Minibinder variants against an HTH asnC-type domain-containing protein

The target was an HTH asnC-type domain-containing protein from Pseudomonadota.

Target sequence: MDDFDRKLLGIMQSDCTLSHAEMGRQVSLSASAVRRRLAALRTSGVIAAEVAVLGSAAQTGITVITSVAFERETPAVYDDFRARMRGDANVLQCYSVAGQADFILVVAAFSLEAYEAWGERVLLADPAIRRYDSYVAWSTTKFTTRRPVFE

Starting binder sequence: MSRADLTKALSKDPAFRAAIGGSPVGWYLISMEKPGEDVVLKFIRNLETGERLAARVRVRDGKIVDVEVRPER

Predicted starting complex, target first:
Amino acid sequence: MDDFDRKLLGIMQSDCTLSHAEMGRQVSLSASAVRRRLAALRTSGVIAAEVAVLGSAAQTGITVITSVAFERETPAVYDDFRARMRGDANVLQCYSVAGQADFILVVAAFSLEAYEAWGERVLLADPAIRRYDSYVAWSTTKFTTRRPVFE
Amino acid sequence: MSRADLTKALSKDPAFRAAIGGSPVGWYLISMEKPGEDVVLKFIRNLETGERLAARVRVRDGKIVDVEVRPER
Repeated sequence: MDDFDRKLLGIMQSDCTLSHAEMGRQVSLSASAVRRRLAALRTSGVIAAEVAVLGSAAQTGITVITSVAFERETPAVYDDFRARMRGDANVLQCYSVAGQADFILVVAAFSLEAYEAWGERVLLADPAIRRYDSYVAWSTTKFTTRRPVFE
Repeated sequence: MSRADLTKALSKDPAFRAAIGGSPVGWYLISMEKPGEDVVLKFIRNLETGERLAARVRVRDGKIVDVEVRPER
């Protein structure tokens, strides 16, 4: 991956709807060179997805950041939990973390009542879980998928 | 006792209801911890004023041993 690809990725992280000609003007490539490079970046998986991010007018419900800690650090228990999180449509993100918690989740629910019901079924009912804490996001100051370039 | 049974029992418990000011309607469970043989539960309530309350309940041997209600940021 060369400097042209890095510049194209920077543009794509901000606005993936620009024409190849417009991107080419910004990075000094022809439209066809941009097309070829983006196709390769998608095929290789460097660009993993291109999706719409919904604005607040289209979002209903709440977002909850949830920390989870297990009684024991058992690989089989952790793998089972990861599989359950992958299959749960309410779970937007699931991170294995260092620290006092084992996982940090980002959970979407239609309401606080729906979140409570989800948490009781998925977390409270699981005897392997020692603790969970919920941080209801009452507002979102910033959301971005854009990675800064560090040099 | 299952943790679902515990939360049902709390919703009917006179000490819990007195501590939260009556009805458990509008209070939602958001945290659980098992320090030793105790279970500690945290509930929140959003008031129409925009204020939030938290209720922290400690349970030992199926009984409430402490309930604390305070403002939540």

All structures and binding effects reported here were computed; none were measured.

The first variant, L29→R/I30→L, altered the binder's first strand. L29 had rested against target E116 and L124, and I30 had paired backbones with target S134. Once the mutations were introduced, the predicted interaction weakened, and the starting design remained the running best. The backbone hydrogen bonds survived, R29 added a salt bridge to target E120, and L30 reached target Y115, so the contacts did not explain the loss.

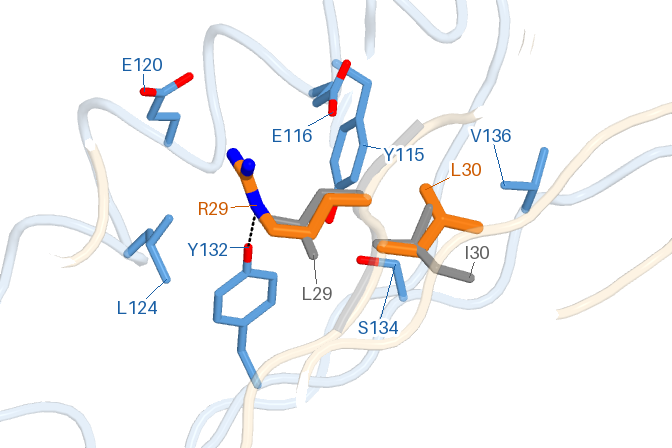
L29→R/I30→L near target Y115, E116, E120 and S134, with old side chains gray, new ones orange and target residues blue. Dashes in these pictures mark polar contacts in a single prediction; some don't hold up in repeat predictions, and the text doesn't count them.

S11→K replaced a serine in the binder's first helix that had no steady target contact. The variant's modelled grip on the target tightened, and it became the running best. K11 formed a salt bridge with target E116, while binder T7 gained a hydrogen bond and packing with target E120. The long, positive lysine probably suited this acidic face of the target helix.

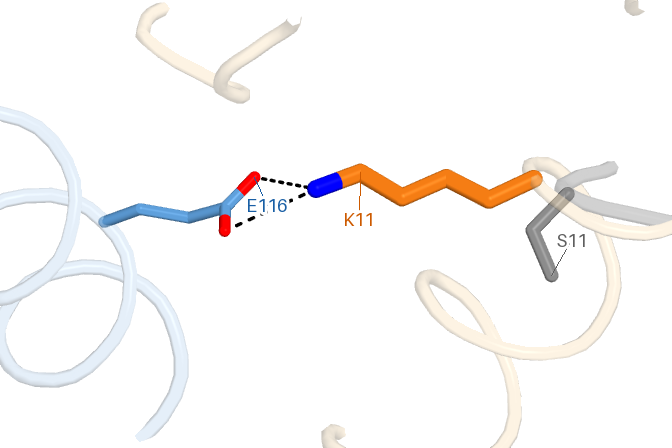
S11→K beside target E116.

Y28→R/I44→F changed two binder residues that touched target L112; Y28 also lay against target E113 and E116, and I44 against target W138. Relative to the running best, the pair made a far poorer predicted binder. No reliable bound arrangement emerged, so contacts could not explain the loss or assign it to either mutation.

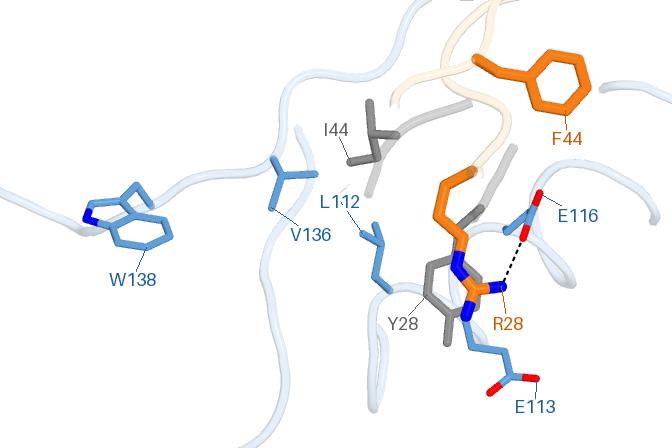
Y28→R/I44→F with target L112, E113, E116 and W138.

Y28→R/M32→L combined the same arginine with a mutation of binder M32, which had nestled among target L124, I129, R130 and Y132. What the pair did was sharply reduce predicted binding. R28 formed salt bridges with target E113 and E116, but L32 no longer reached target I129 or R130, and binder T7 lost target E120. The shorter, branched leucine may have filled the methionine's site poorly, although its effect was not isolated.

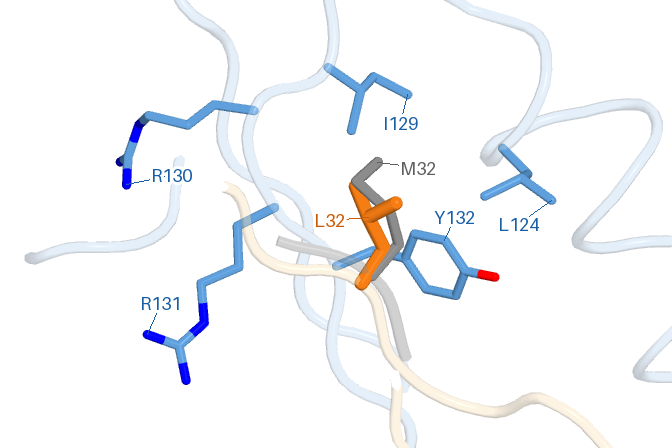
M32→L among target L124, I129, R130 and Y132.

In W27→R/E33→W, the binder's loop tryptophan had only grazed target E116, while E33 had formed a salt bridge with target R131. This variant was predicted to be a much weaker binder than the running best. It could not be placed on the target with confidence, leaving the cause unclear.

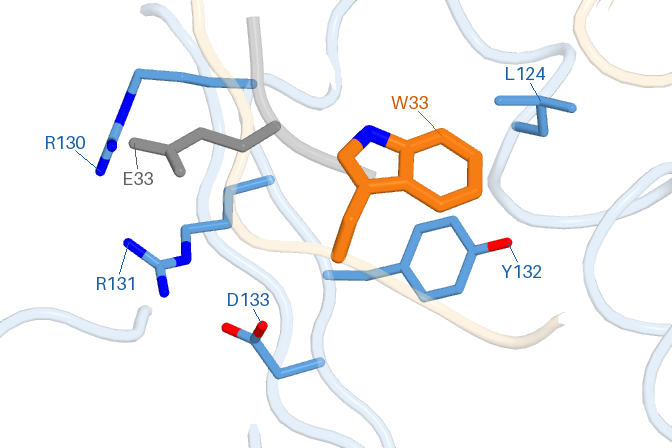
E33→W laid onto the earlier design's pose, near target R130, R131 and D133.

R45→K swapped positive residues at a position on the binder's second strand with no lasting target contact. The change did not appreciably alter computed affinity and was not kept. K45 also stayed clear of the target, which probably explained the tolerance.

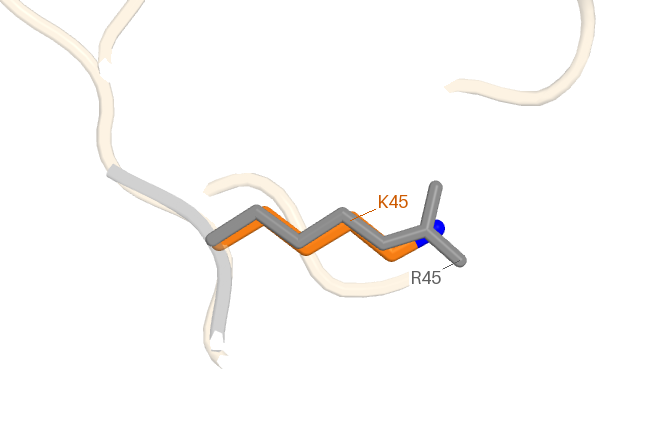
R45→K, with no target residue close enough to draw.

I30→V/S31→T replaced two first-strand binder residues that hydrogen-bonded to target S134, I30 through its own backbone. With these mutations in place, the predicted interaction weakened. V30 paired with and leaned on target S134, but T31 only brushed target Y132, D133 and S134. Losing the serine's hydrogen bond may have contributed.

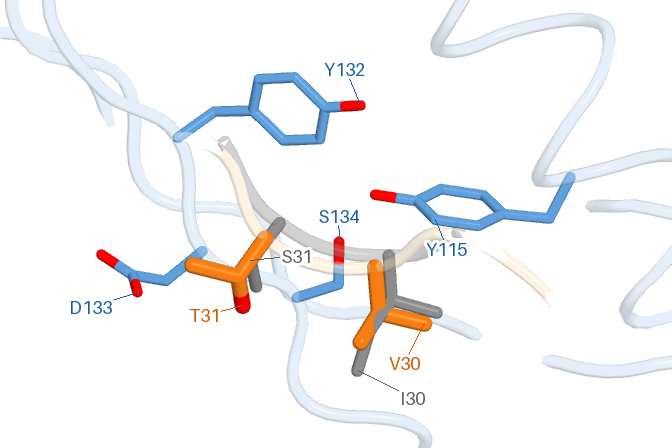
I30→V/S31→T with target Y115, Y132, D133 and S134.

Y28→A/R52→K removed the binder ring that covered target L112, E113 and E116, and changed a third-strand arginine lying against target W138. The variant's predicted grip loosened. K52 still touched target W138, while A28 kept target L112 and E116 but lost E113. A methyl group probably could not replace the ring's broad packing surface, though the lysine may have shared the cost.

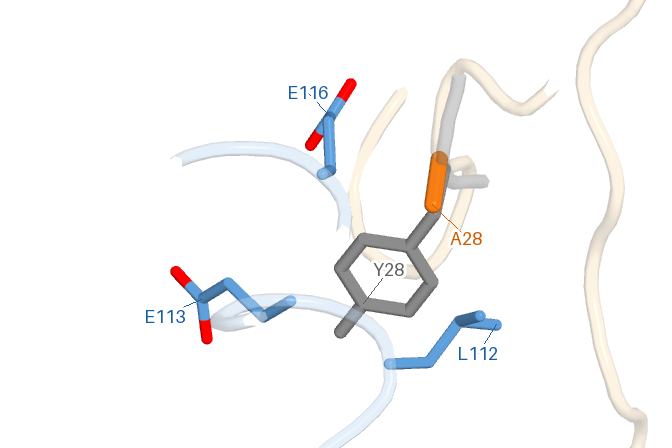
Y28→A beside target L112, E113 and E116.

M32→K/K34→Y changed the binder methionine seated by target L124, I129 and Y132, and a lysine that hydrogen-bonded to the backbone of target I129 and R130. Compared with the running best, this made a far poorer binder in the prediction. There was no dependable pose to inspect, but a charge in the methionine's largely nonpolar site was a plausible liability.

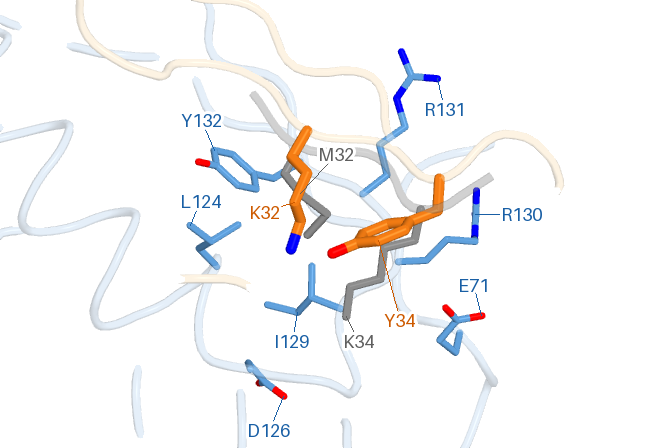
M32→K/K34→Y with target E71, L124, I129, R130 and Y132.

M32→E/I44→V put an acid at that same site and shortened the binder isoleucine touching target L112 and W138. The effect was to cut computed binding steeply. E32 kept its backbone bond to target Y132 but lost target I129 and R130. V44 lost target W138, and binder T7 let go of target E120. Reduced packing and a partly buried carboxylate could both have contributed.

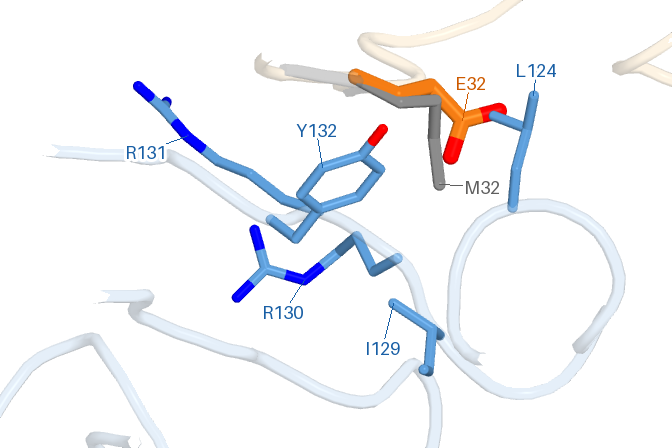
M32→E among target L124, I129, R130 and Y132.

L29→P replaced a first-strand binder residue that touched target E116 and hydrogen-bonded to it through the backbone. The variant was modelled as a far weaker binder than the running best. P29 still touched that glutamate, but the hydrogen bond disappeared, as did the contacts of binder T7 with target E120. Proline lacks a backbone NH and fits strands poorly, which likely accounted for the loss.

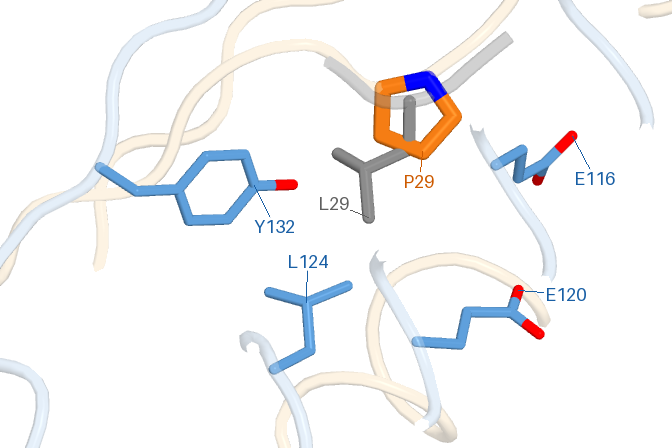
L29→P near target E116, E120 and L124.

T7→P/R45→K changed the binder's helical threonine, which had touched and hydrogen-bonded to target E120, along with the noncontacting R45. The change increased predicted affinity, and both mutations entered the running best. P7 lay against target E120 and L124, binder A4 gained contact with target A125, and K45 remained off the interface. Since R45→K alone had made little difference, the proline was the likelier cause, perhaps trading a hydrogen bond for better nonpolar packing.

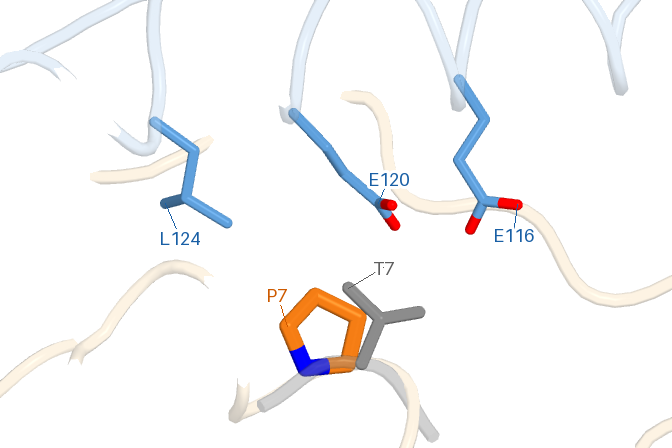
T7→P with target E116, E120 and L124.

In M32→R/R52→K, the binder methionine had contacted target L124 and I129 through Y132, and R52 had touched target W138. Once the pair was introduced, the modelled interaction weakened greatly. K52 kept its contact, but R32 retained only target L124 and Y132. Despite a few gains elsewhere, binder A4 and P7 lost target A125 and E120, respectively. A charged side chain again seemed ill suited to position 32.

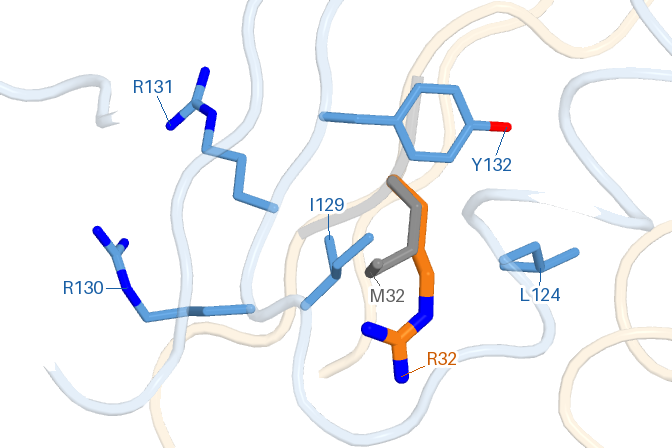
M32→R among target L124, I129, R130, R131 and Y132.

M32→D/L41→R replaced the same methionine and a second-strand binder leucine that only skimmed target L124. The variant's computed grip loosened drastically. Neither new residue held a steady target contact, and the binder adopted a different pose. Two charges near a nonpolar patch may have made the original arrangement unfavorable.

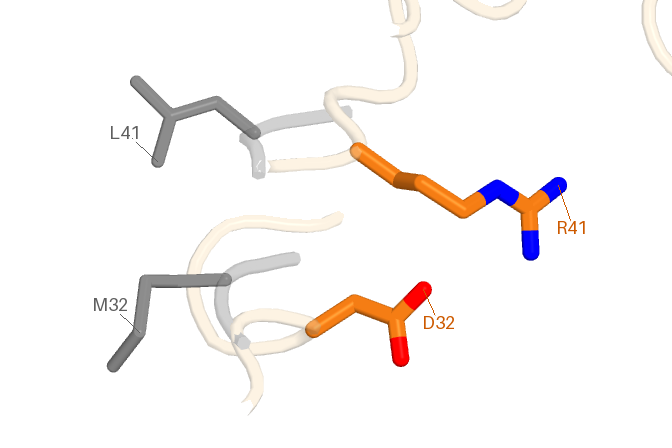
M32→D/L41→R with the old binder laid onto the new pose and no target residue close enough to draw.

R3→F/R73→F altered both ends of the binder. R3 had touched target L124 and hydrogen-bonded to the backbone of target L124, D126 and I129, whereas R73 scarcely reached target W138. Relative to the running best, the pair made a poorer predicted binder. F3 kept only the packing, F73 had no steady contact, and binder K34 lost its salt bridge to target E71. Phenylalanine cannot donate hydrogen bonds to the carbonyls at the end of the target helix, a likely part of the cost.

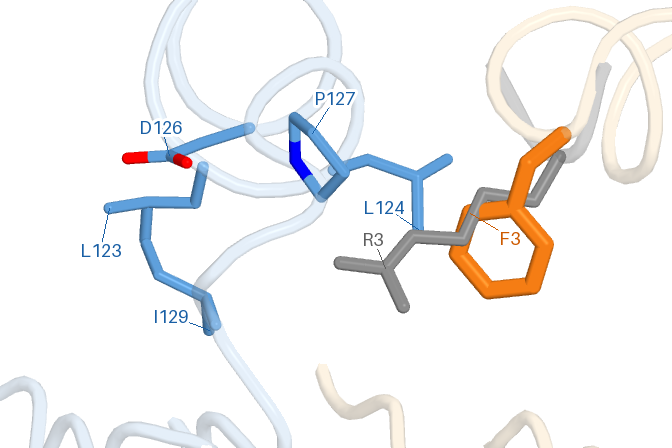
R3→F near target L124, D126, P127 and I129.

P35→E/N46→Y replaced a first-strand binder proline without steady target contact and a second-strand asparagine that lightly touched target L112 and W138. What the pair did was boost predicted binding, and it was carried into the running best. Y46 settled against target L112, E35 made no steady contact, and binder K34 gained packing with target E71 and R130. The ring may have covered the leucine better, or removing proline may have relaxed the strand; the two effects were not separated.

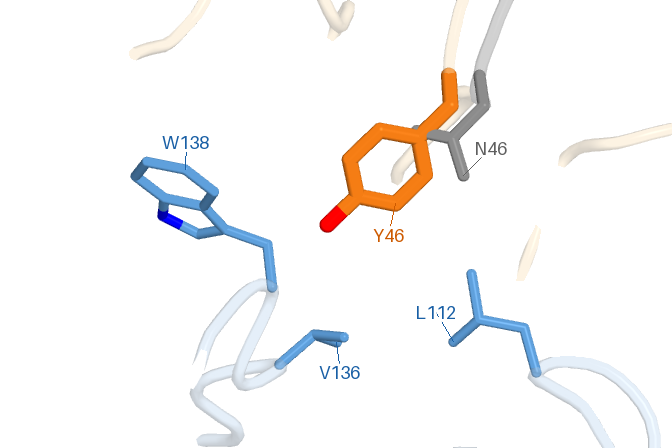
N46→Y beside target L112, V136 and W138.

E33→I/K34→S removed the binder charges that formed salt bridges with target R131 and E71, respectively. The variant was about level with the running best in predicted binding and was not adopted. Both bridges vanished, but I33 still touched target R131, and S34 kept the backbone bond to target R130. The bridges probably offered little net benefit.

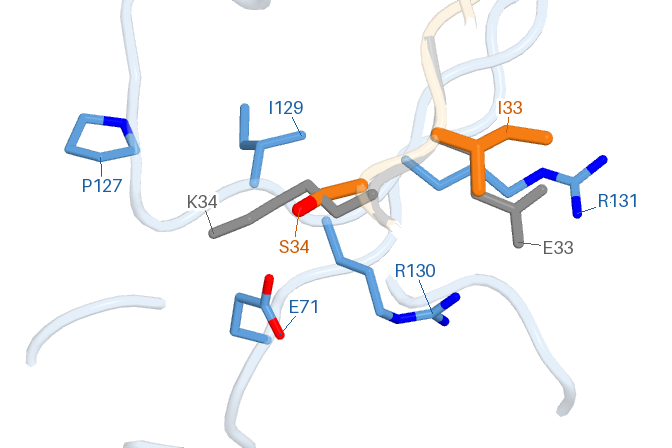
E33→I/K34→S with target E71, R130 and R131.

E33→A/K34→I made both of those salt-bridging binder residues nonpolar. The change left expected affinity about the same, and the running best stood. A33 touched target R131, and I34 preserved the packing and backbone bond with target R130, suggesting that backbone pairing mattered more here than charge.

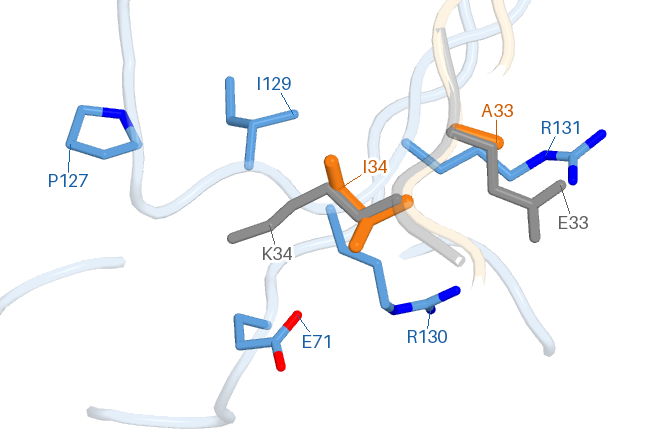
E33→A/K34→I with target E71, R130 and R131.

The best design overall carried T7→P/S11→K/P35→E/R45→K/N46→Y. It was predicted to bind far better than the start, with a confidently modelled interface.

Final binder sequence: MSRADLPKALKKDPAFRAAIGGSPVGWYLISMEKEGEDVVLKFIKYLETGERLAARVRVRDGKIVDVEVRPER

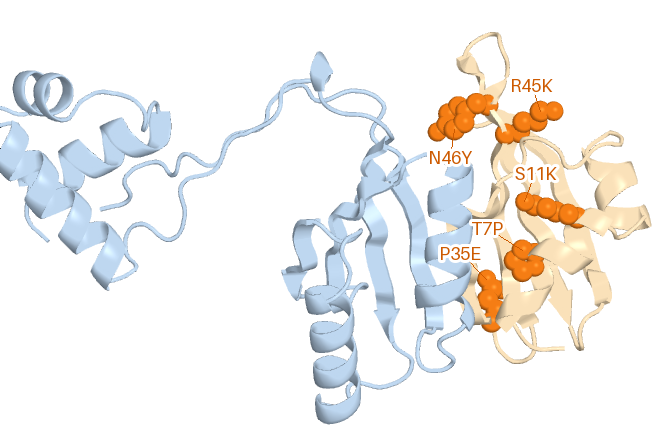
The final complex, with the target pale blue, the binder pale orange and side chains that differ from the start as orange spheres.

The predictions favored a binder strand whose positions 30, 32 and 34 paired backbones with target S134, Y132 and R130. They favored methionine at binder position 32, reaching target L124, I129 and Y132. Every variant replacing it fared far worse, although each carried a second mutation. Near target L112, the preferred design had tyrosines at binder positions 28 and 46. On the binder helix, it had arginine at 3 for the target's backbone carbonyls, a compact proline at 7 against target L124, and lysine at 11 opposite target E116.

Binder positions 33 and 34 tolerated small or aliphatic residues, whereas variants that included an aromatic at either fared far worse. The predictions also argued against charge at binder position 32, proline at 29, and giving up Y28 or the I30/S31 pair. Added salt bridges did not by themselves ensure better predicted binding; the favored one came from a previously unused position and left the core contacts in place.